# Mutations in a minibinder against a Fido domain-containing protein

The target is a Fido domain-containing protein from Eggerthellaceae.

Target sequence: MIIRGAEHLPPAANQVNQLMMQLVYEYNHDEGGDPFLREARFHVRFERVHPFEDGNGRTGRILVNRGLMRAGLAPVVILVEERAAYMDLLARSDYDGLAAMLRRLSEAETERMERFAEL

Starting minibinder: MRLNFREVYEKALKEYPDSYIIELAFAYLLSEPDEDSEDYKWAKEKLEEYGVDAEEIVEKLKKIIREIAEER

Predicted complex (target, then binder):
């Protein structure tokens, strides 16, 4: 049974809960000051813990946007043209690369919404 | 002016006290250019499961954004 199969067993479920509790603790005590890097680290690690049987990608992206908005930053979406780069960053655990993608997308979204509001 | 999305988020919470609803609404709004995206379909379905009209909440979010932008 590989890691995915273990998610259906009580001991694997308990290990996931412990990993998620530690991940949330580390997120809440992140002293680096860069919200995009904080979100990127959390997102990559959330997806590696893989706490749910399905919907981890969608849930993880929702959580990123919650963190961004609470920090005053625009939420983002991974559209089709960004998908391959995003998946590669996750596969490589490239925290800095994902943080840069999130920053670029967030800043573009701010500009888009500001132009929208001017109409 | 620079939109502060914390202000947007907090103002939206006054009308929709469940932050997950707001987060789903933004996922829906931002994904609109690509209706085939996983996030678009998921957000629409989840909003409807919670009894929230996806188009209605999106219009509320847009209104909030305009209000905050006009205050600057």

None of these binders has been made or assayed; all structures and binding effects are computed predictions.

## F26L

The binder is changed by F26L, and a large impairment of binding is predicted. In helix 2, F26 rests against target M69 and P75, whereas leucine reaches only M69. The binder shifts, and its R2 loses a salt bridge to target E114, suggesting that the broad ring helps seat it. The starting design remains the current lead.

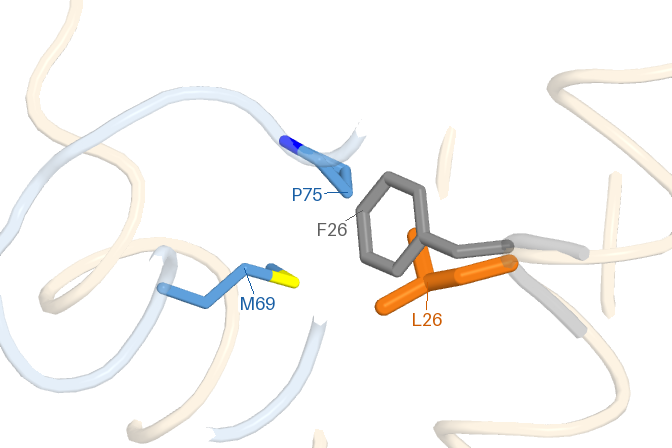
F26L beside target M69 and P75, with the old side chain gray, the new one orange and target residues blue. In every panel, a dashed line is a polar contact in that particular model; the text goes by what most predictions agree on, which may be fewer bonds.

## M1L

Applied to the current lead, M1L is predicted to be roughly binding-neutral. Either terminal side chain only grazes target E114, which probably explains the indifference. The mutation is not kept.

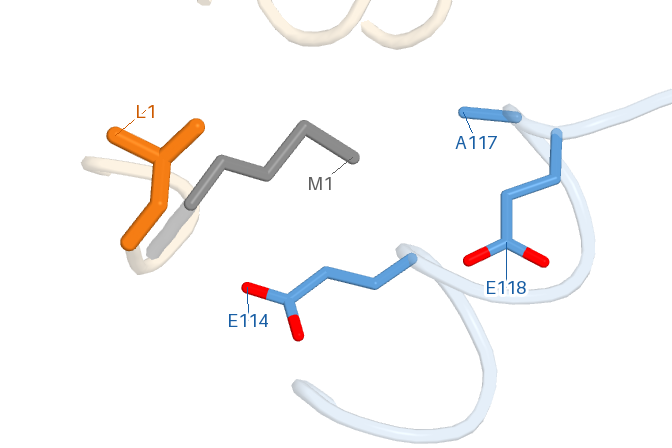
M1L near target E114, A117 and E118.

## R6K and A69I

If R6K and A69I are introduced, the predicted verdict for binding is improvement. In helix 1, lysine preserves arginine's backbone hydrogen bond with target M69 and its contact with target R70. In helix 4, alanine scarcely reaches target A117, while isoleucine lies against both A117 and E114. This added packing may outweigh contacts lost by binder R2, L3 and L29, although neither mutation is tested alone. This design becomes the current lead.

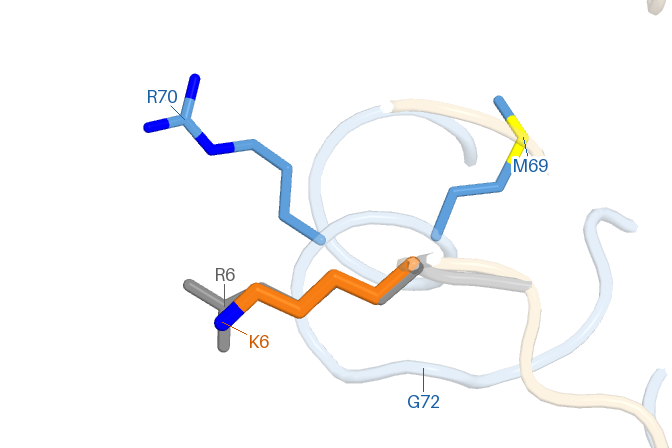
R6K with target M69, R70 and G72.

## E23R

The binder receives E23R, and what follows is a severe loss of predicted binding. In helix 2, E23 forms a salt bridge with target R66. Arginine still touches target I62 and R66 but brings two positive charges together, probably turning attraction into repulsion. The current lead stands.

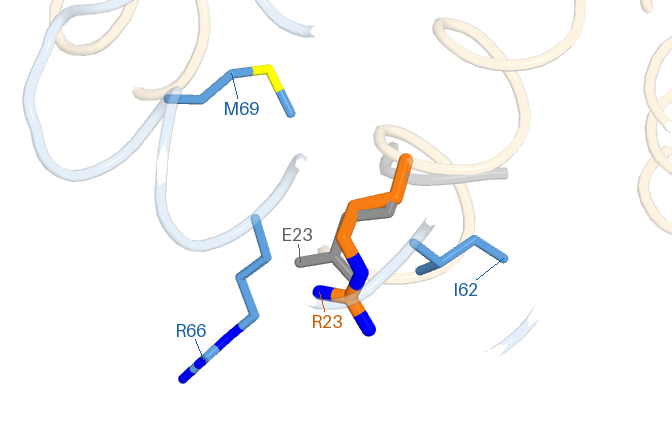
E23R with target I62, R66 and M69.

## K6D and I69T

Applied together, K6D and I69T disfavor predicted binding. Binder D6 and E10 gain salt bridges to target R70, but the smaller, more polar T69 loses target E114, retaining only A117. The lost packing may matter more than the new charge pairs, though the effects cannot be separated. Neither mutation is kept.

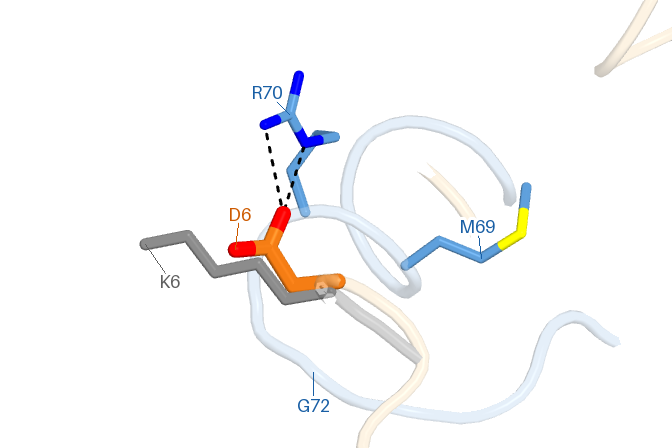
K6D with target M69, R70 and G72.

## Y20W and S31M

If Y20W and S31M enter helix 2, the computed verdict is strong impairment. Tryptophan contacts target I62 as tyrosine does, while methionine extends serine's marginal contact into packing against target V77 and L79. However, binder E38 loses its salt bridge to target R58, so the added bulk may disturb the fit elsewhere. Both mutations are discarded.

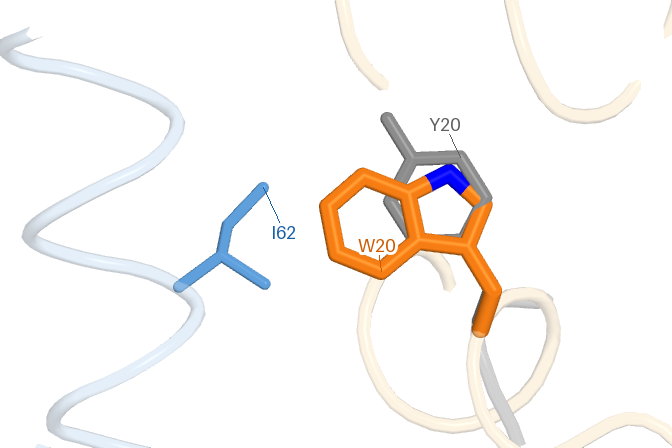
Y20W beside target I62.

## K6R and F26L

The binder is changed by K6R and F26L, and predicted binding falls sharply. No reliable bound arrangement emerges, so new contacts cannot be assigned. K6R restores the starting residue, whereas F26L, already damaging alone, removes the ring lying against target M69, P75 and M113 and is the likelier cause. The current lead is unchanged.

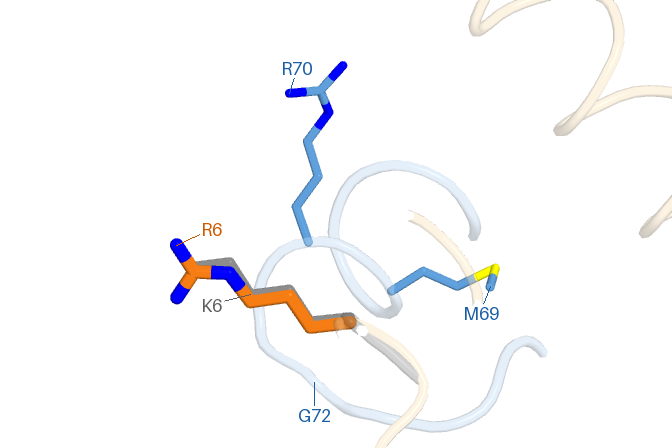
K6R with target M69, R70 and G72.

## Y9I

Applied to the current lead, Y9I favors predicted binding. In helix 1, tyrosine touches target M69 and R70, while isoleucine touches only M69. Binder K6 loses its backbone hydrogen bond, but binder F5, K6 and I65 gain packing against target G72, A71 and M113, respectively. A more compact hydrophobic side chain may let the helix settle against the neighboring target loop. The current lead now carries R6K, Y9I and A69I.

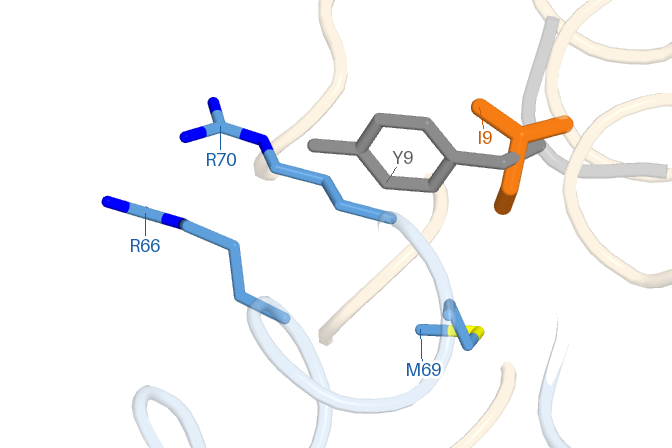
Y9I with target R66, M69 and R70.

## F5A and K6R

If F5A and K6R are introduced, binding is expected to suffer greatly. In helix 1, F5 nestles among target M69, M113 and the loop from G72 to P75, with a backbone hydrogen bond to G72. The variant cannot be placed with confidence. Alanine plausibly leaves this largely nonpolar site unfilled, although K6R may contribute. Neither is retained.

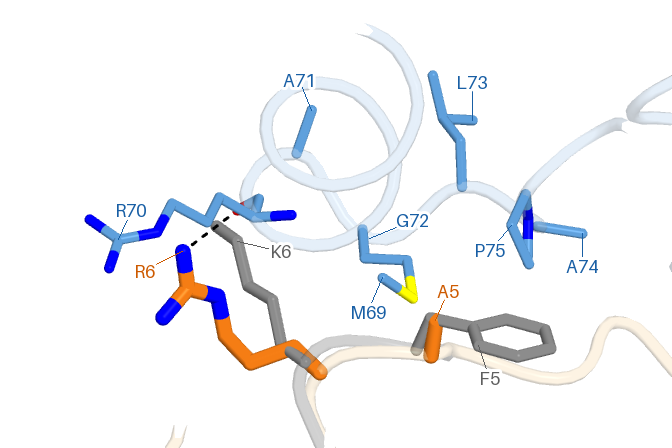
F5A and K6R with target M69 through P75.

## E23A and R72Q

The binder takes on E23A and R72Q, and a large predicted impairment follows. Alanine still touches target R66 but cannot form the salt bridge, while the terminal glutamine gives up a faint contact with target E114. The lost charge pair is a plausible cause, consistent with E23R, but is not isolated here. The design is set aside.

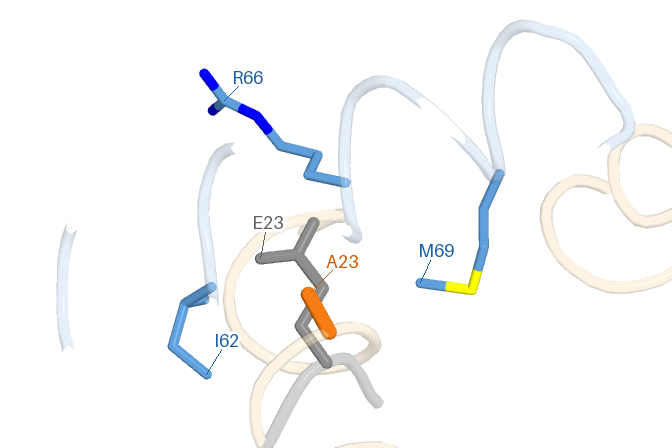
E23A with target I62, R66 and M69.

## I65Y

Applied to the current lead, I65Y strongly disfavors modelled binding. In helix 4, I65 fits against target M113 and F116; with tyrosine, no dependable complex is obtained. The longer, hydroxyl-bearing side chain may be too large for this hydrophobic space. Isoleucine stays.

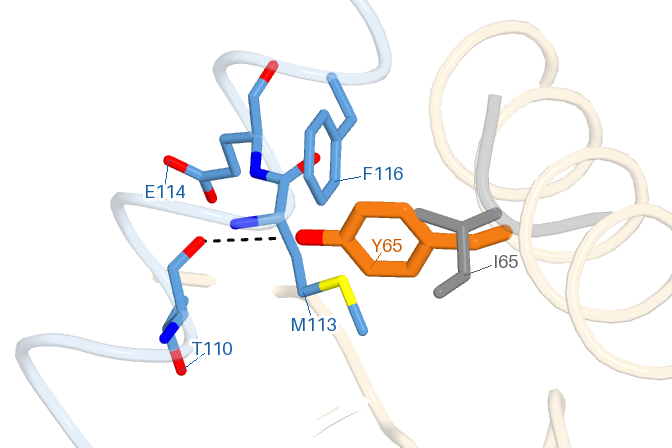
I65Y with target T110, M113, E114 and F116.

## E23F and E70A

If E23F and E70A are introduced, the predicted verdict is severe impairment. Phenylalanine lies against target R66 and M69 but forfeits the salt bridge, and alanine in helix 4 loses a glancing contact with target A117. Although E70A may contribute, the substitutions at binder position 23 together suggest that packing cannot replace the negative charge. Both mutations are dropped.

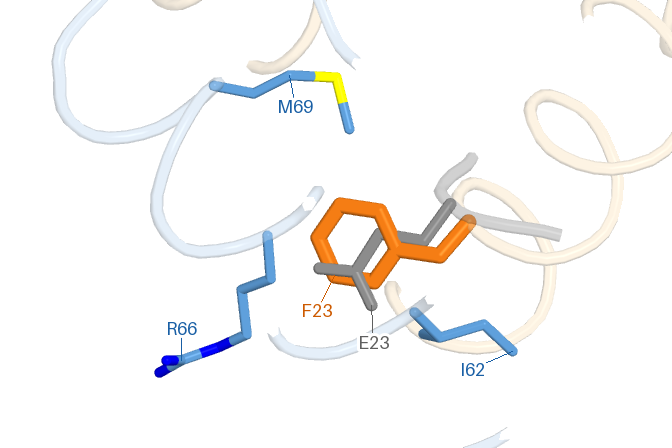
E23F with target I62, R66 and M69.

## L3N

The binder is changed by L3N, and computed binding deteriorates greatly. In the N-terminal loop, L3 leans on target E114 and hydrogen-bonds to it through the backbone. The variant's placement is uncertain, but polar asparagine may lack the packing that holds this backbone in position. Leucine is retained.

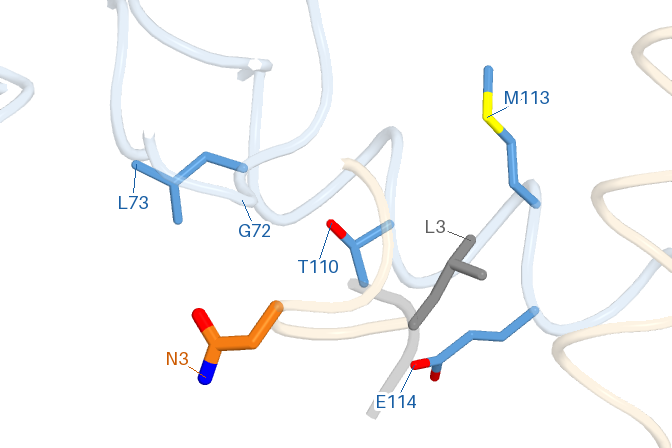
L3N laid onto the earlier design's pose, with target L73, T110, M113 and E114.

## F26L with R6K, Y9I and A69I present

Applied to the current lead, F26L strongly disfavors predicted binding. The binder adopts a different pose, with leucine contacting target I62 instead of the M69, P75 and M113 patch. This supports the inference that the aromatic ring sets the binder's position. F26 stays.

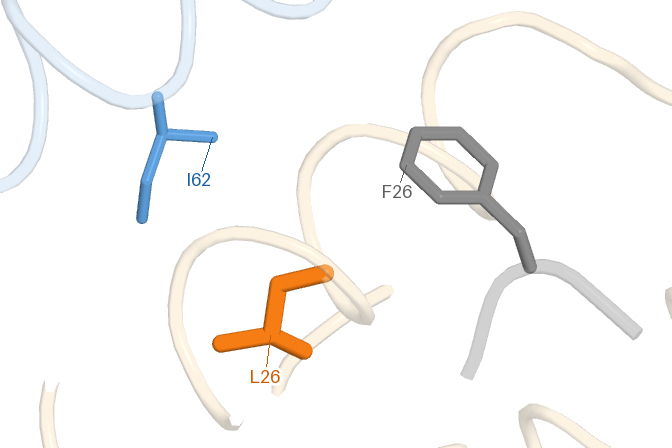
F26L beside target I62, with the old binder laid onto the new pose.

## R72P

If R72P is introduced, the expected verdict for binding is impairment. The binder's terminal arginine only brushes target E114, and proline makes no persistent contact. So small a difference does not readily explain the result. The mutation is not adopted.

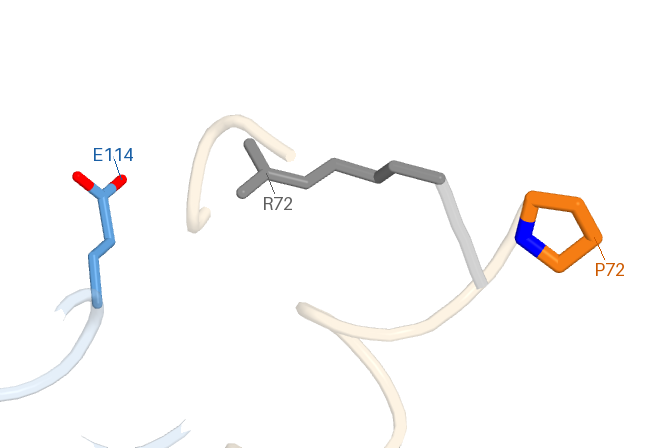
R72P near target E114.

## R2E and E38M

The binder receives R2E and E38M, and a steep decline in predicted binding follows. Binder position 2 remains at the fringe of target E114, now with a like charge. In helix 3, methionine exchanges salt bridges to target R58 and R61 for packing against target R61, I78, R83 and Y86. That trade may be unfavorable, though R2E could share responsibility. Neither is carried forward.

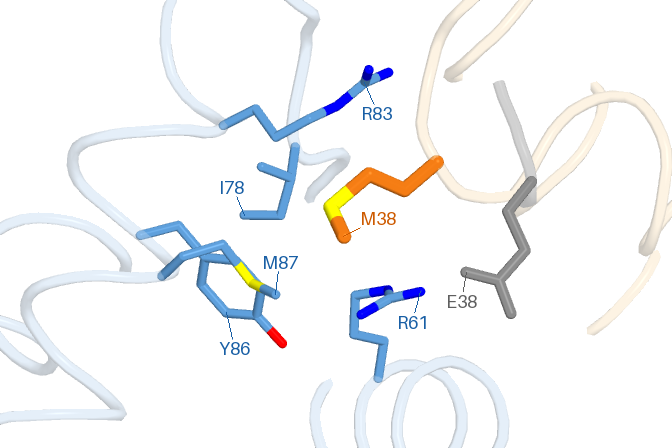
E38M with target R61, I78, R83 and Y86, the old binder laid onto the new pose.

## L3Y

Applied to the current lead, L3Y heavily disfavors computed binding. Tyrosine still touches target E114 and gains a hydrogen bond to the backbone of target T110. Meanwhile, binder F5 loses its backbone bond with target G72, and binder K6 leaves target R70 and A71. Accommodating the ring seems to dislodge the start of helix 1. L3 is kept.

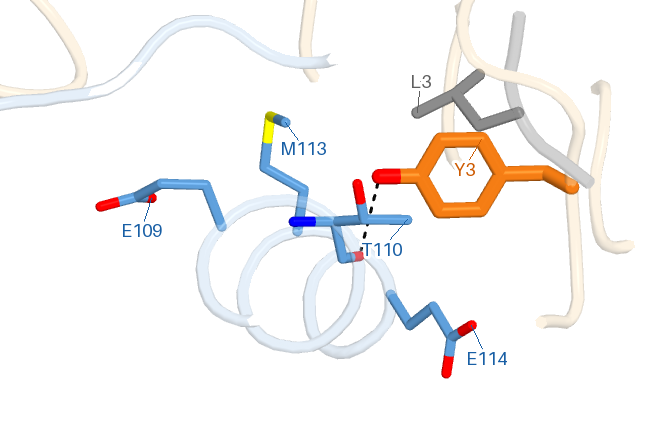
L3Y with target E109, T110, M113 and E114.

## D39N

If D39N is introduced, the predicted verdict is a large impairment. In helix 3, D39 forms a salt bridge with target R61, whereas asparagine merely skims target R58, R61 and V77. Binder E38 also loses its bridge to R61. Because the side chain hardly changes size, charge is probably decisive. The current lead stands.

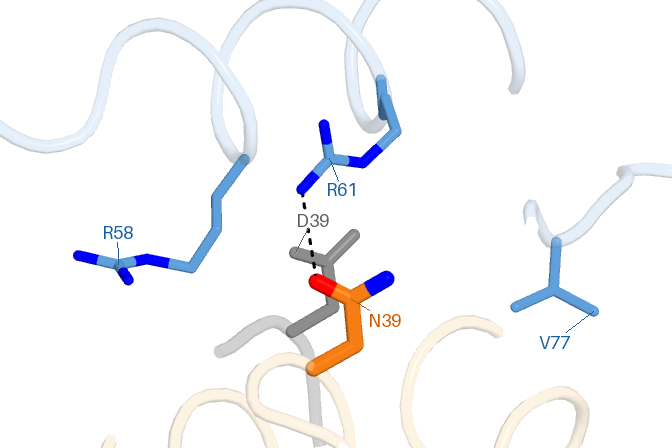
D39N with target R58, R61 and V77.

## F5L and K62L

The binder is changed by F5L and K62L, and much weaker binding is predicted. The mutations replace the ring beside target G72 to P75 and the helix 4 lysine resting on target F116. No trustworthy pose results. As with F5A, loss of the ring is a plausible but unisolated cause. Both are rejected.

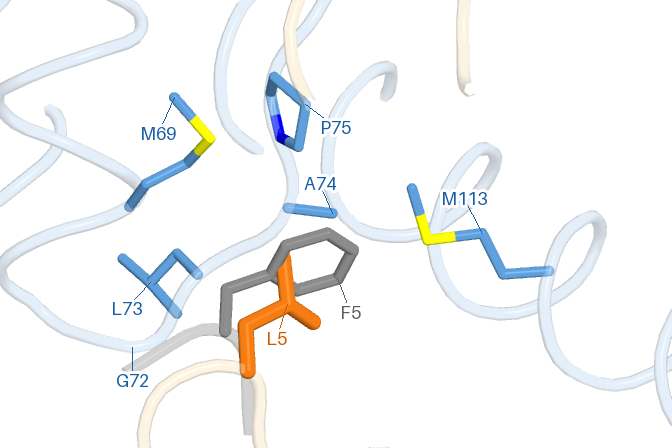
F5L with target M69, G72 through P75, and M113.

## R6K, Y9I and A69I combined

The best design overall carries R6K, Y9I and A69I. It is predicted to bind far better than the starting design, and its interface is modelled with confidence.

Final sequence: MRLNFKEVIEKALKEYPDSYIIELAFAYLLSEPDEDSEDYKWAKEKLEEYGVDAEEIVEKLKKIIREIIEER

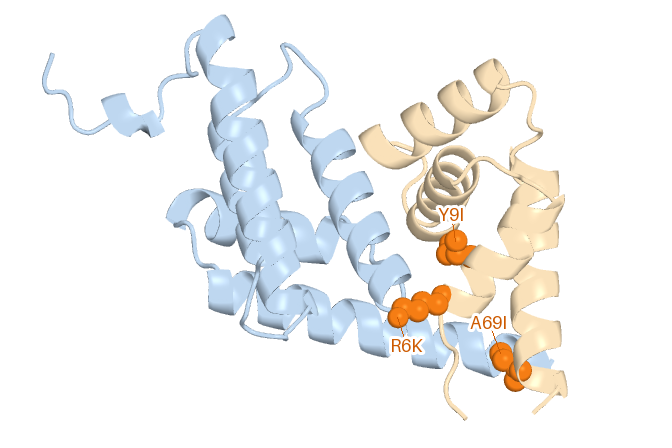
The final complex, with the target pale blue, the binder pale orange and side chains that differ from the start as orange spheres.

## What this target wants from a binder

The predictions favor phenylalanines at binder positions 5 and 26, covering target M69, P75 and M113. The evidence is firmest for F26, since F5 is changed only in pairs. Binder L30 extends this packing along target P75 to V77, and binder W42 covers target R58 and I62, though neither is varied.

They also favor acidic residues opposite the target's arginines: binder E23 against target R66, and binder E38 and D39 against the target's R58 and R61 patch. Every design that removes one of these charges fares far worse, even when it gains packing.

Around these anchors, the predictions prefer moderately sized aliphatic side chains: binder L3 at target E114, I9 at target M69, I65 at target M113 and F116, and I69, introduced together with K6, at target E114 and A117. They argue against tyrosine at binder positions 3, 9 and 65, asparagine at 3, proline at 72, and added bulk that costs established salt bridges.